The target is a YcaO domain-containing protein from Fusobacterium, and the sequence used may be just one domain of it. The site spans a few strands, the helices beside them and nearby loops.

Target sequence: MEEQSILNYCIKNFLKNYNTQPRFKASVDSKYIEVELFFSQGDLNPISVGFCSNYNSLNEGYCTAAINAFKNLDSSLLP

The starting binder is an antibody Fv: VH: QVQLQESGPGLVKPSETLSLTCTVSGGSISRDVWSWVRQPPGKGLEWIGYIRRGGRTNYNPSLKSRLTISVDMSKSQFSLTLSSATAADTAVYYCAREPNRSSSNALDYWGQGTLVTVSS VL: DIVMTQSPLSLPVTPGEPASISCRSSQSDPVLKWFTELAWYLQKPGQSPQLLIYLDSKRFSGVPDRFSGSGSGTDFTLKISRVEAEDVGVYYCMQALFALITFGQGTRLEIK

Structure prediction before any mutation:
């Protein structure tokens, strides 16, 4: 899945730039998927949020929302 | 510290609606994520669903068609209704907290649980 | 449709000896590891569940360091380095994935 490849790229760049792993917290309702992005060290506040409202599967939707969270944080993390 | 207390009828007739309320003290009901979990007697834990900020809910797919979770911020309460109750819904019902703005989905505080029996 | 399978289901242990409980997720998609969390709970007799381990390996406040969690992806382990009488109860793993929460079936730890 193309979204999975883009997400993996963003995660690798995040690891390089911040020297820590990202962690995600996701939620879904009838309209939107929301993904909150955190540093893995247990920070209480997300560092970015991404959304997806148009997806063919939940897996695709979560990946797209996570990619958008990286984009909103720092678009240079994307390919 | 956050404290949670379940309340509601201990006996529900088959086909009627099971209704429970969790009263929260020592925390912020508007910020955190609030879950229901049940445990049939002698069996394991089953997640029911949660409600988070903005009234957003997520439900166990096996229960979704019968399930409503809601929050009343003015009373610091969140509630569970499960329609069309059957004997399979007999369980101890727990409410529990997931802290908002945490990278964890773990349930850190639990109520003491309340037994609901579905029987004629 | 995720199933969390615990092993063993019953674990008799001599006090002072180590114990190990495994938990396996039926979800194997490698990209999903970034969206998952594994937690462990203990339910002592007559009590509500209590959180032991969150974020795969972090001990919750007040949990003794004889408890440790490890693993990633689909295979996770809870270890107790030296079992004490107070550790008796049922241990549950819990996976959170895409806001879906799934418990394992439980492992009953008993003193033999």
């Amino acid at each position: 899945m193309e979204e999975q490849s883009i997400l993996n790229y963003c995660i690798k760049n995040f690891l390089k730039n911040y020297n820590t792993q990202p962690r995600f917290k996701a939620s879904v309702d009838s309209k939107y998927i929301e993904v909150e992005l955190f540093f893995s060290q247990g920070d209480l506040n997300p560092i970015s949020v991404g959304f997806c409202s148009n997806y063919n599967s939940l897996n695709e939707g979560y990946c797209t929302a996570a990619i958008n969270a990286f984009k909103n944080l720092d678009s240079s993390l994307l390919p | 510290q956050v404290q949670l207390q379940e309340s509601g009828p201990g006996l529900v007739k088959p086909s009627e609606t099971l209704s429970l309320t969790c009263t929260v003290s020592g925390g912020s009901i508007s910020r955190d994520v609030w879950s229901w979990v049940r445990q049939p007697p002698g069996k394991g834990l089953e997640w029911i669903g949660y409600i988070r900020r903005g009234g957003r809910t997520n439900y166990n797919p096996s229960l979704k068609s019968r399930l409503t979770i809601s929050v009343d911020m003015s009373k610091s309460q969140f509630s569970l209704t499960l329609s069309s109750a059957t004997a399979a819904d007999t369980a101890v019902y727990y409410c529990a907290r997931e802290p908002n703005r945490s990278s964890s989905n773990a349930l850190d505080y639990w109520g003491q649980g309340t037994l609901v029996t579905v029987s004629s | 449709d995720i199933v969390m399978t615990q092993s063993p289901l019953s674990l008799p242990v001599t006090p002072g000896e180590p114990a190990s409980i495994s938990c396996r997720s039926s979800q194997s998609d490698p990209v999903l590891k970034w969206f998952t969390e594994l937690a462990w709970y203990l339910q002592k007799p007559g009590q509500s569940p209590q959180l032991l381990i969150y974020l795969d390996s972090k001990r919750f406040s007040g949990v003794p360091d004889r408890f440790s969690g490890s693993g990633s992806g689909t295979d996770f382990t809870l270890k107790i380095s030296r079992v004490e009488a107070e550790d008796v109860g049922v241990y549950y793993c819990m996976q959170a994935l895409f806001a879906l929460i799934t418990f394992g079936q439980g492992t009953r730890l008993e003193i033999k």

Numbering runs sequentially along each chain rather than following an antibody scheme. Binder residues carry VH or VL, and unlabelled ones are the target's. Nobody measured binding here: every structure and outcome is a computed prediction.

## Candidate 1

If VH arginine 52 to leucine, VH serine 102 to leucine and VL tryptophan 34 to methionine are made together, binding is likely to be poorer. VH Arg52 had salt bridges to Glu34 and Glu36, VL Trp34 lay against Ile11, Gln21 and Phe24, and VH Ser102 only grazed the target. The new complex can't be placed reliably, so no single swap can be blamed. The start remains the working design.

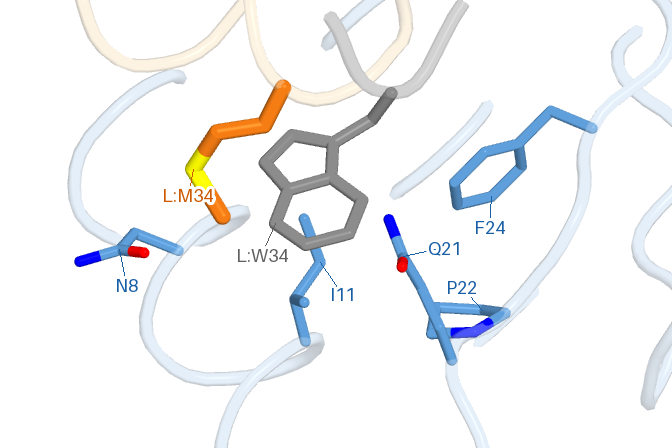
VL tryptophan 34 to methionine near Ile11, Gln21 and Phe24, with the old side chain gray, the new one orange and target residues blue. These views use one predicted model apiece and draw its polar contacts as dashes; the discussion ignores those that don't recur across predictions.

## Candidate 2

The binder bearing VL valine 31 to leucine is predicted to outperform the working design. In CDR-L1, valine reached only Gln4, while leucine also reaches Leu7. The extra carbon probably lets it cover more greasy surface on that helix. This swap is kept.

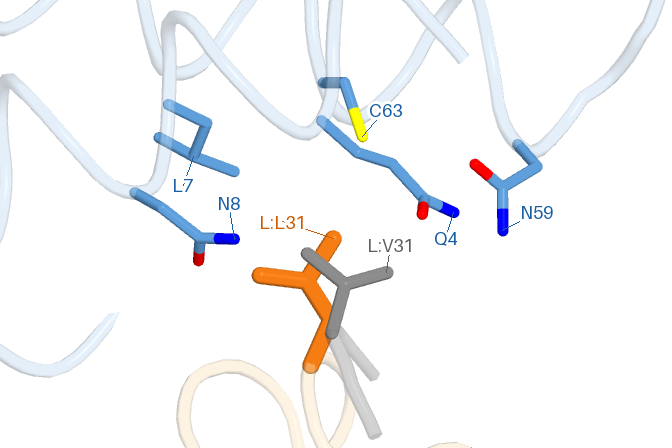
VL valine 31 to leucine beside Gln4, Leu7 and Asn8.

## Candidate 3

When VH threonine 57 to tyrosine, VH serine 102 to glycine and VL aspartate 56 to alanine are applied, binding is expected to weaken. VH position 57 still only skims the target, and the glycine keeps a backbone hydrogen bond to Lys25. VL Ala56, however, can't replace the aspartate's salt bridge to Arg23, a plausible but unisolated cost. All three are dropped.

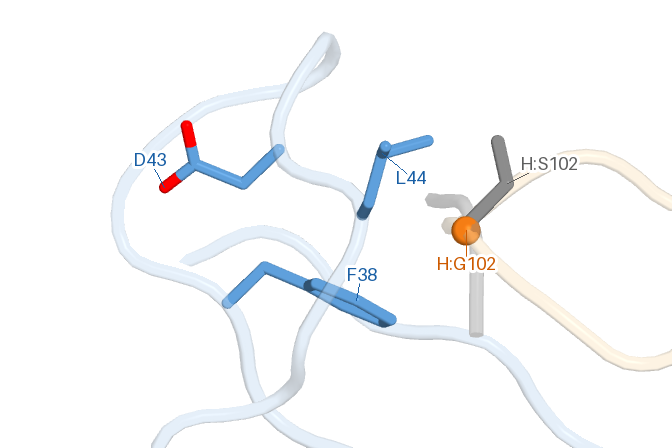
VH serine 102 to glycine near Phe38, Asp43 and Leu44.

## Candidate 4

As for VL alanine 99 to methionine, predicted binding stays about where it was. This CDR-L3 alanine brushed Ala26, Ser27, Val28 and Tyr62, and methionine brushes only Val28. The longer chain apparently finds nothing to fill, so alanine stays.

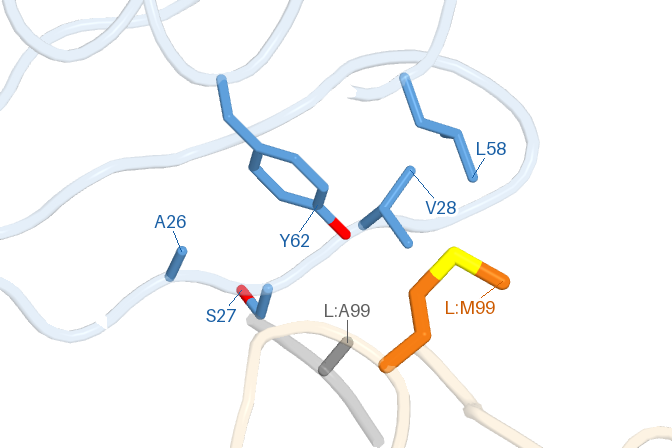
VL alanine 99 to methionine near Ala26, Val28 and Tyr62.

## Candidate 5

Against the working design, VH serine 102 to tyrosine lowers predicted affinity. The ring rests on Leu44, but the backbone hydrogen bond to Lys25 disappears, as does one between VH Ser103 and Asp43. The bulk may disturb how CDR-H3 sits, and serine stays.

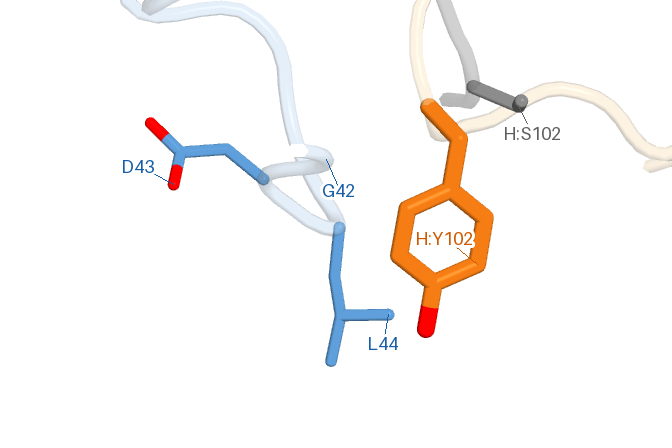
VH serine 102 to tyrosine near Gly42, Asp43 and Leu44, with the old binder overlaid on the new pose.

## Candidate 6

The predicted effect of VH serine 102 to glutamate is strongly unfavorable. Serine's backbone bonded to Lys25, whereas glutamate yields no trustworthy pose to read. A larger side chain, now carrying negative charge near Asp43, might be the trouble. It is dropped.

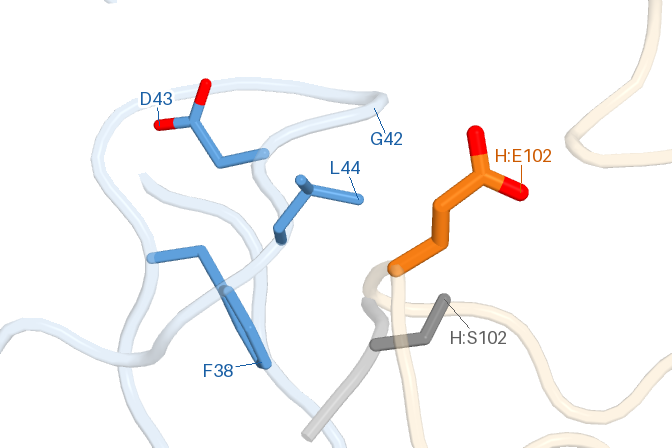
VH serine 102 to glutamate near Phe38, Asp43 and Leu44.

## Candidate 7

If VH arginine 52 becomes histidine, binding is likely to be comparable. This CDR-H2 position keeps touching Ser27 but gives up its hydrogen bond there and its salt bridge to Glu34. Those bonds seem dispensable, perhaps because VH Arg56 now leans on Ser27 too. The working design keeps arginine.

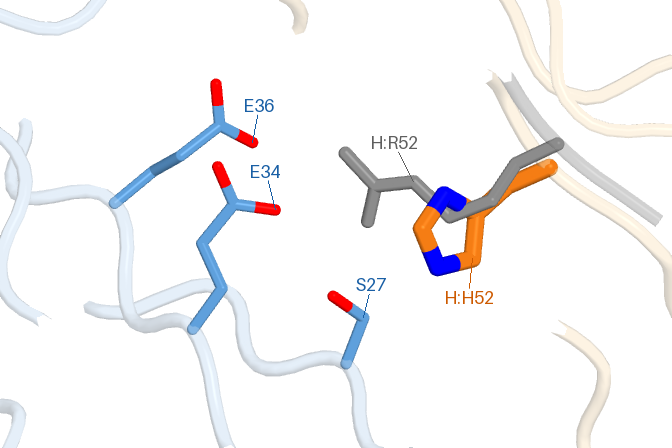
VH arginine 52 to histidine near Ser27, Glu34 and Glu36.

## Candidate 8

The binder with VH valine 33 to arginine is predicted to beat the working design. Valine in CDR-H1 made no lasting contact, while arginine reaches the strand and hydrogen bonds to Ser27 and the Ala26 backbone. Those bonds presumably outweigh sitting near the like charge of Lys25. The swap carries forward.

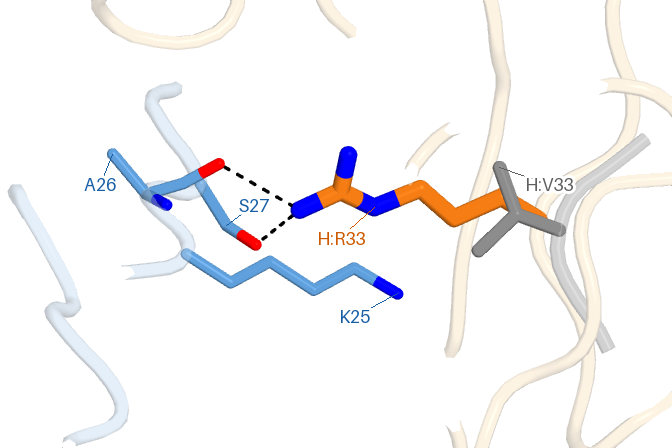
VH valine 33 to arginine beside Lys25, Ala26 and Ser27.

## Candidate 9

With VL phenylalanine 35 to tyrosine, binding is expected to weaken. The CDR-L1 phenylalanine nestled among Leu7, Phe24, Val35 and Tyr62, and tyrosine retains only the two aromatics. A hydroxyl is costly to bury without a partner, which may shift the ring in this hydrophobic pocket. Phenylalanine stays.

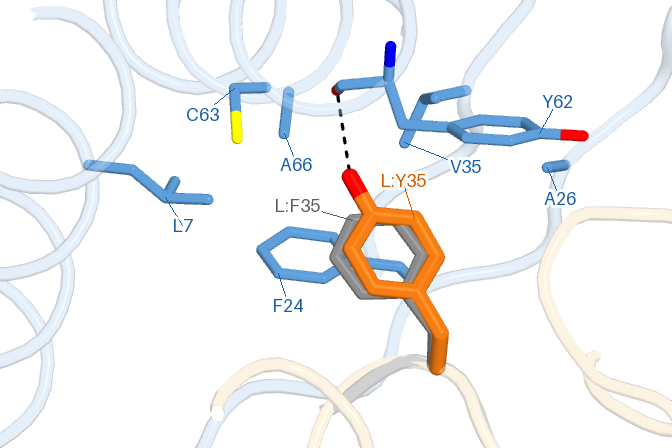
VL phenylalanine 35 to tyrosine among Leu7, Phe24, Val35 and Tyr62.

## Candidate 10

Turning to VH asparagine 100 to alanine, VL leucine 38 to phenylalanine and VL phenylalanine 98 to leucine, predicted binding gets better. The first gives up a glancing touch on Lys25, and the second has no steady contact before or after. VL Leu98 still leans on Tyr62, though without the earlier backbone hydrogen bond. Elsewhere, VL Leu32 gains contact with Tyr62, and VH Arg101 bonds backbone to backbone with Asn45. The loops may settle better, but the credit can't be divided. All three are kept.

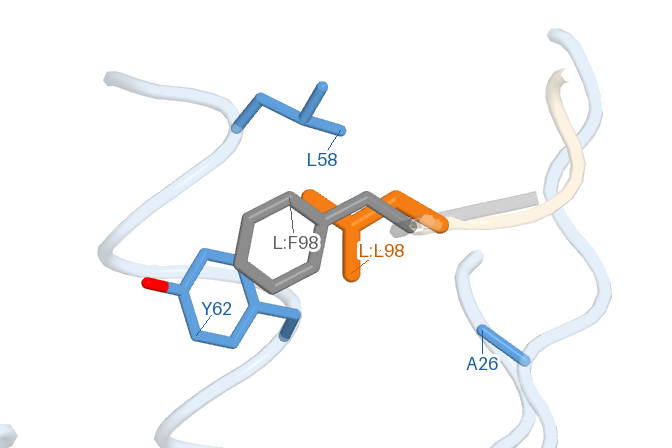
VL phenylalanine 98 to leucine near Ala26, Leu58 and Tyr62.

## Candidate 11

Relative to the working design, VH tyrosine 50 to valine sharply lowers predicted affinity. The tyrosine only grazed Ser27 and Val28, and valine makes no steady contact. Meanwhile VH Arg33 loses both its strand hydrogen bonds and pairs with Glu36 instead, suggesting that the ring holds its neighbours in position. Tyrosine stays.

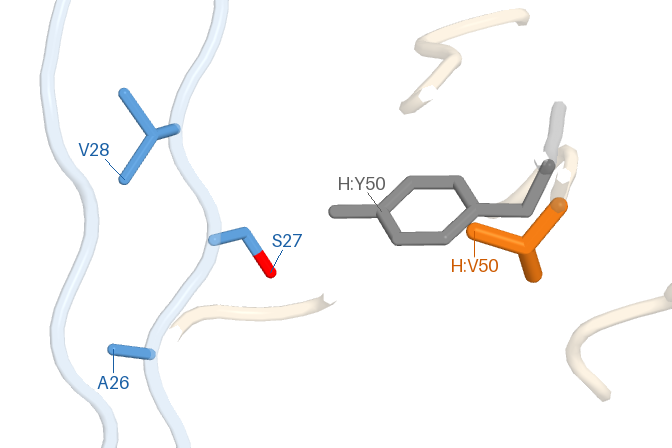
VH tyrosine 50 to valine near Ala26, Ser27 and Val28.

## Candidate 12

For VL leucine 97 to isoleucine, the computed effect on binding is favorable. Neither side chain touches the target consistently, and the only new contact is VH Asn58 against Val28, so the contacts don't really explain it. Branching nearer the backbone might steady CDR-L3. The swap joins the working design.

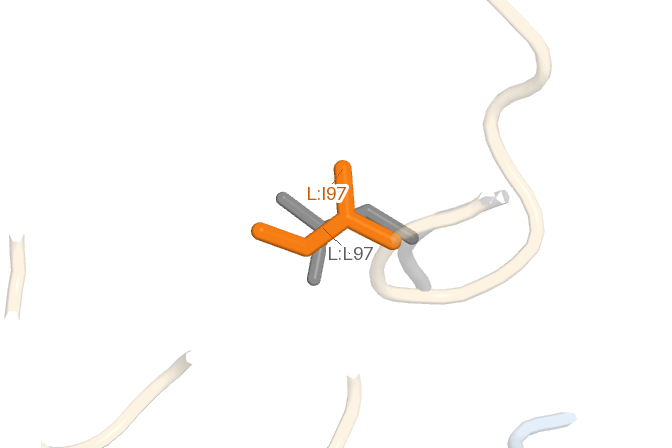
VL leucine 97 to isoleucine, with no target residue close enough to draw.

## Candidate 13

If VH arginine 53 to asparagine, VH serine 103 to arginine and VL leucine 55 to glutamate are combined, binding is likely to be much poorer. VH position 53 has no steady contact either way. VH Arg103 loses serine's hydrogen bond to the Gly42 backbone and brings positive charge up against Arg23. VL Glu55 merely grazes Arg23, where leucine lay against both it and Asp43. Either change could hurt, and the set is dropped.

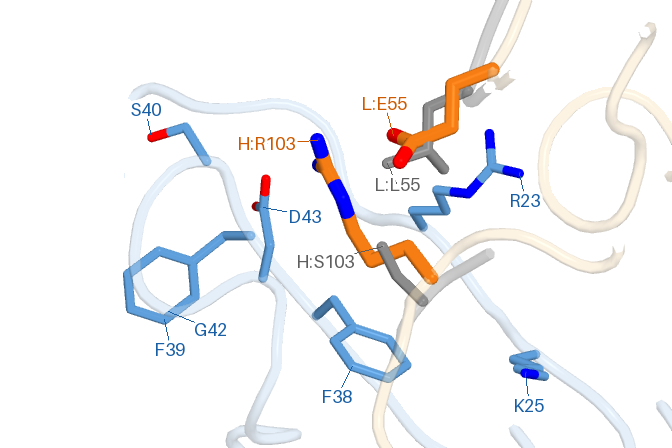
VH serine 103 to arginine and VL leucine 55 to glutamate around Arg23, Phe38, Gly42 and Asp43.

## Candidate 14

The binder carrying VH serine 103 to valine is predicted to trail the working design. Valine keeps the Phe38 contact and adds Arg23 and Asp43, including a backbone bond to the latter. But the bond to Gly42 goes, and VH Asn105 comes off Lys25. A small hydroxyl seems to suit this spot better than extra packing, so serine stays.

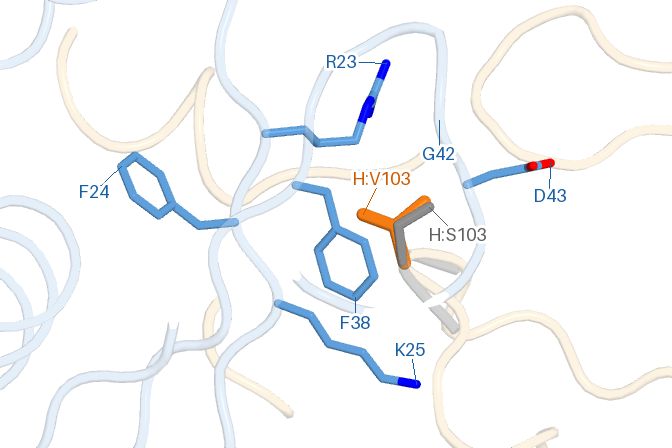
VH serine 103 to valine near Arg23, Phe38, Gly42 and Asp43.

## Candidate 15

When VH arginine 33 to lysine, VL phenylalanine 35 to proline and VL lysine 58 to serine go in, binding is expected to weaken greatly. VH Lys33 preserves the bonds to Ala26 and Ser27. VL Pro35 touches only Phe24 of the pocket that phenylalanine filled, and VL Ser58 still bonds to Gln41 but loses the salt bridge to Asp43. The vacated pocket is a likely contributor, though it isn't isolated here. None is kept.

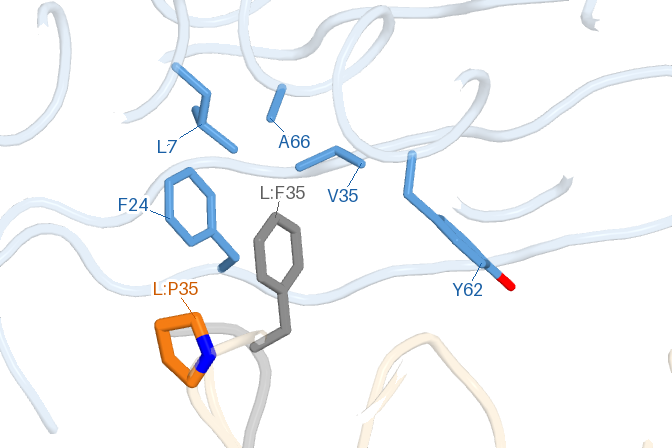
VL phenylalanine 35 to proline among Leu7, Phe24, Val35, Tyr62 and Ala66.

## Candidate 16

With VH arginine 56 to glycine, VH proline 99 to glutamate and VL leucine 55 to isoleucine, predicted binding gets far worse. Glycine forfeits the arginine's salt bridge to Asp29 and its packing against Tyr32. VH Glu99 keeps the backbone bond to Lys25, and VL Ile55 stays on Arg23 while trading Asp43 for Gly42. Losing the arginine is the most visible cost, but removing proline could also loosen CDR-H3. These are dropped.

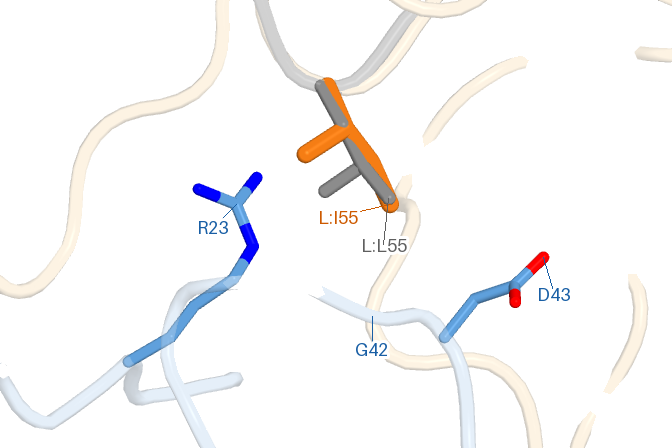
VL leucine 55 to isoleucine near Arg23, Gly42 and Asp43.

## What this target wants

The best design overall is candidate 12, with a confidently modelled interface and predicted binding far better than the start's. It carries VH Arg33 and Ala100, plus VL Leu31, Phe38, Ile97 and Leu98.

Final sequence: VH: QVQLQESGPGLVKPSETLSLTCTVSGGSISRDRWSWVRQPPGKGLEWIGYIRRGGRTNYNPSLKSRLTISVDMSKSQFSLTLSSATAADTAVYYCAREPARSSSNALDYWGQGTLVTVSS VL: DIVMTQSPLSLPVTPGEPASISCRSSQSDPLLKWFTEFAWYLQKPGQSPQLLIYLDSKRFSGVPDRFSGSGSGTDFTLKISRVEAEDVGVYYCMQAILALITFGQGTRLEIK

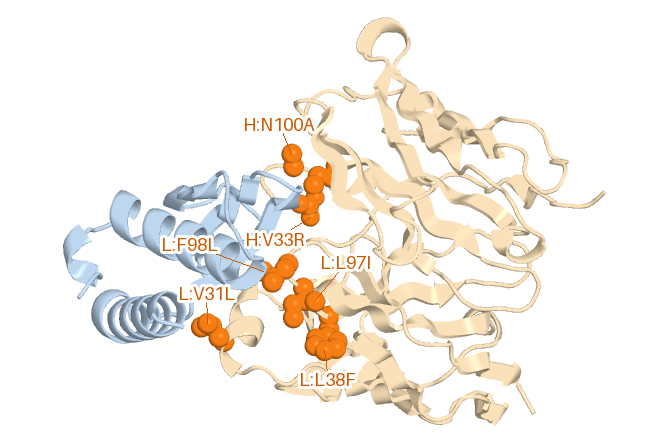
The final complex, with the target pale blue, the binder pale orange and side chains that differ from the start as orange spheres.

On the hydrophobic side, the predictions favor leucine at VL 31 reaching Leu7, and phenylalanine at VL 35 in the pocket between Leu7, Phe24, Val35 and Tyr62. VL Trp34 covers Ile11 and Phe24 alongside them. Along the strand, they favor a long hydrogen bond donor at VH 33 for Ala26 and Ser27, supported by tyrosine at VH 50, with small serines at VH 102 and 103 against the Gly42 to Leu44 loop. Isoleucine at VL 97 seems to help indirectly.

The best design also pairs charges: VH Arg56 with Asp29, VH Glu98 with Lys25, VL Asp56 with Arg23 and VL Lys58 with Asp43. None of these was tested alone, and the bridge from VH Arg52 to Glu34 appears expendable. The predictions argue against a hydroxyl on the VL 35 ring, bulk or negative charge at VH 102, larger side chains at VH 103, and shrinking VH Tyr50.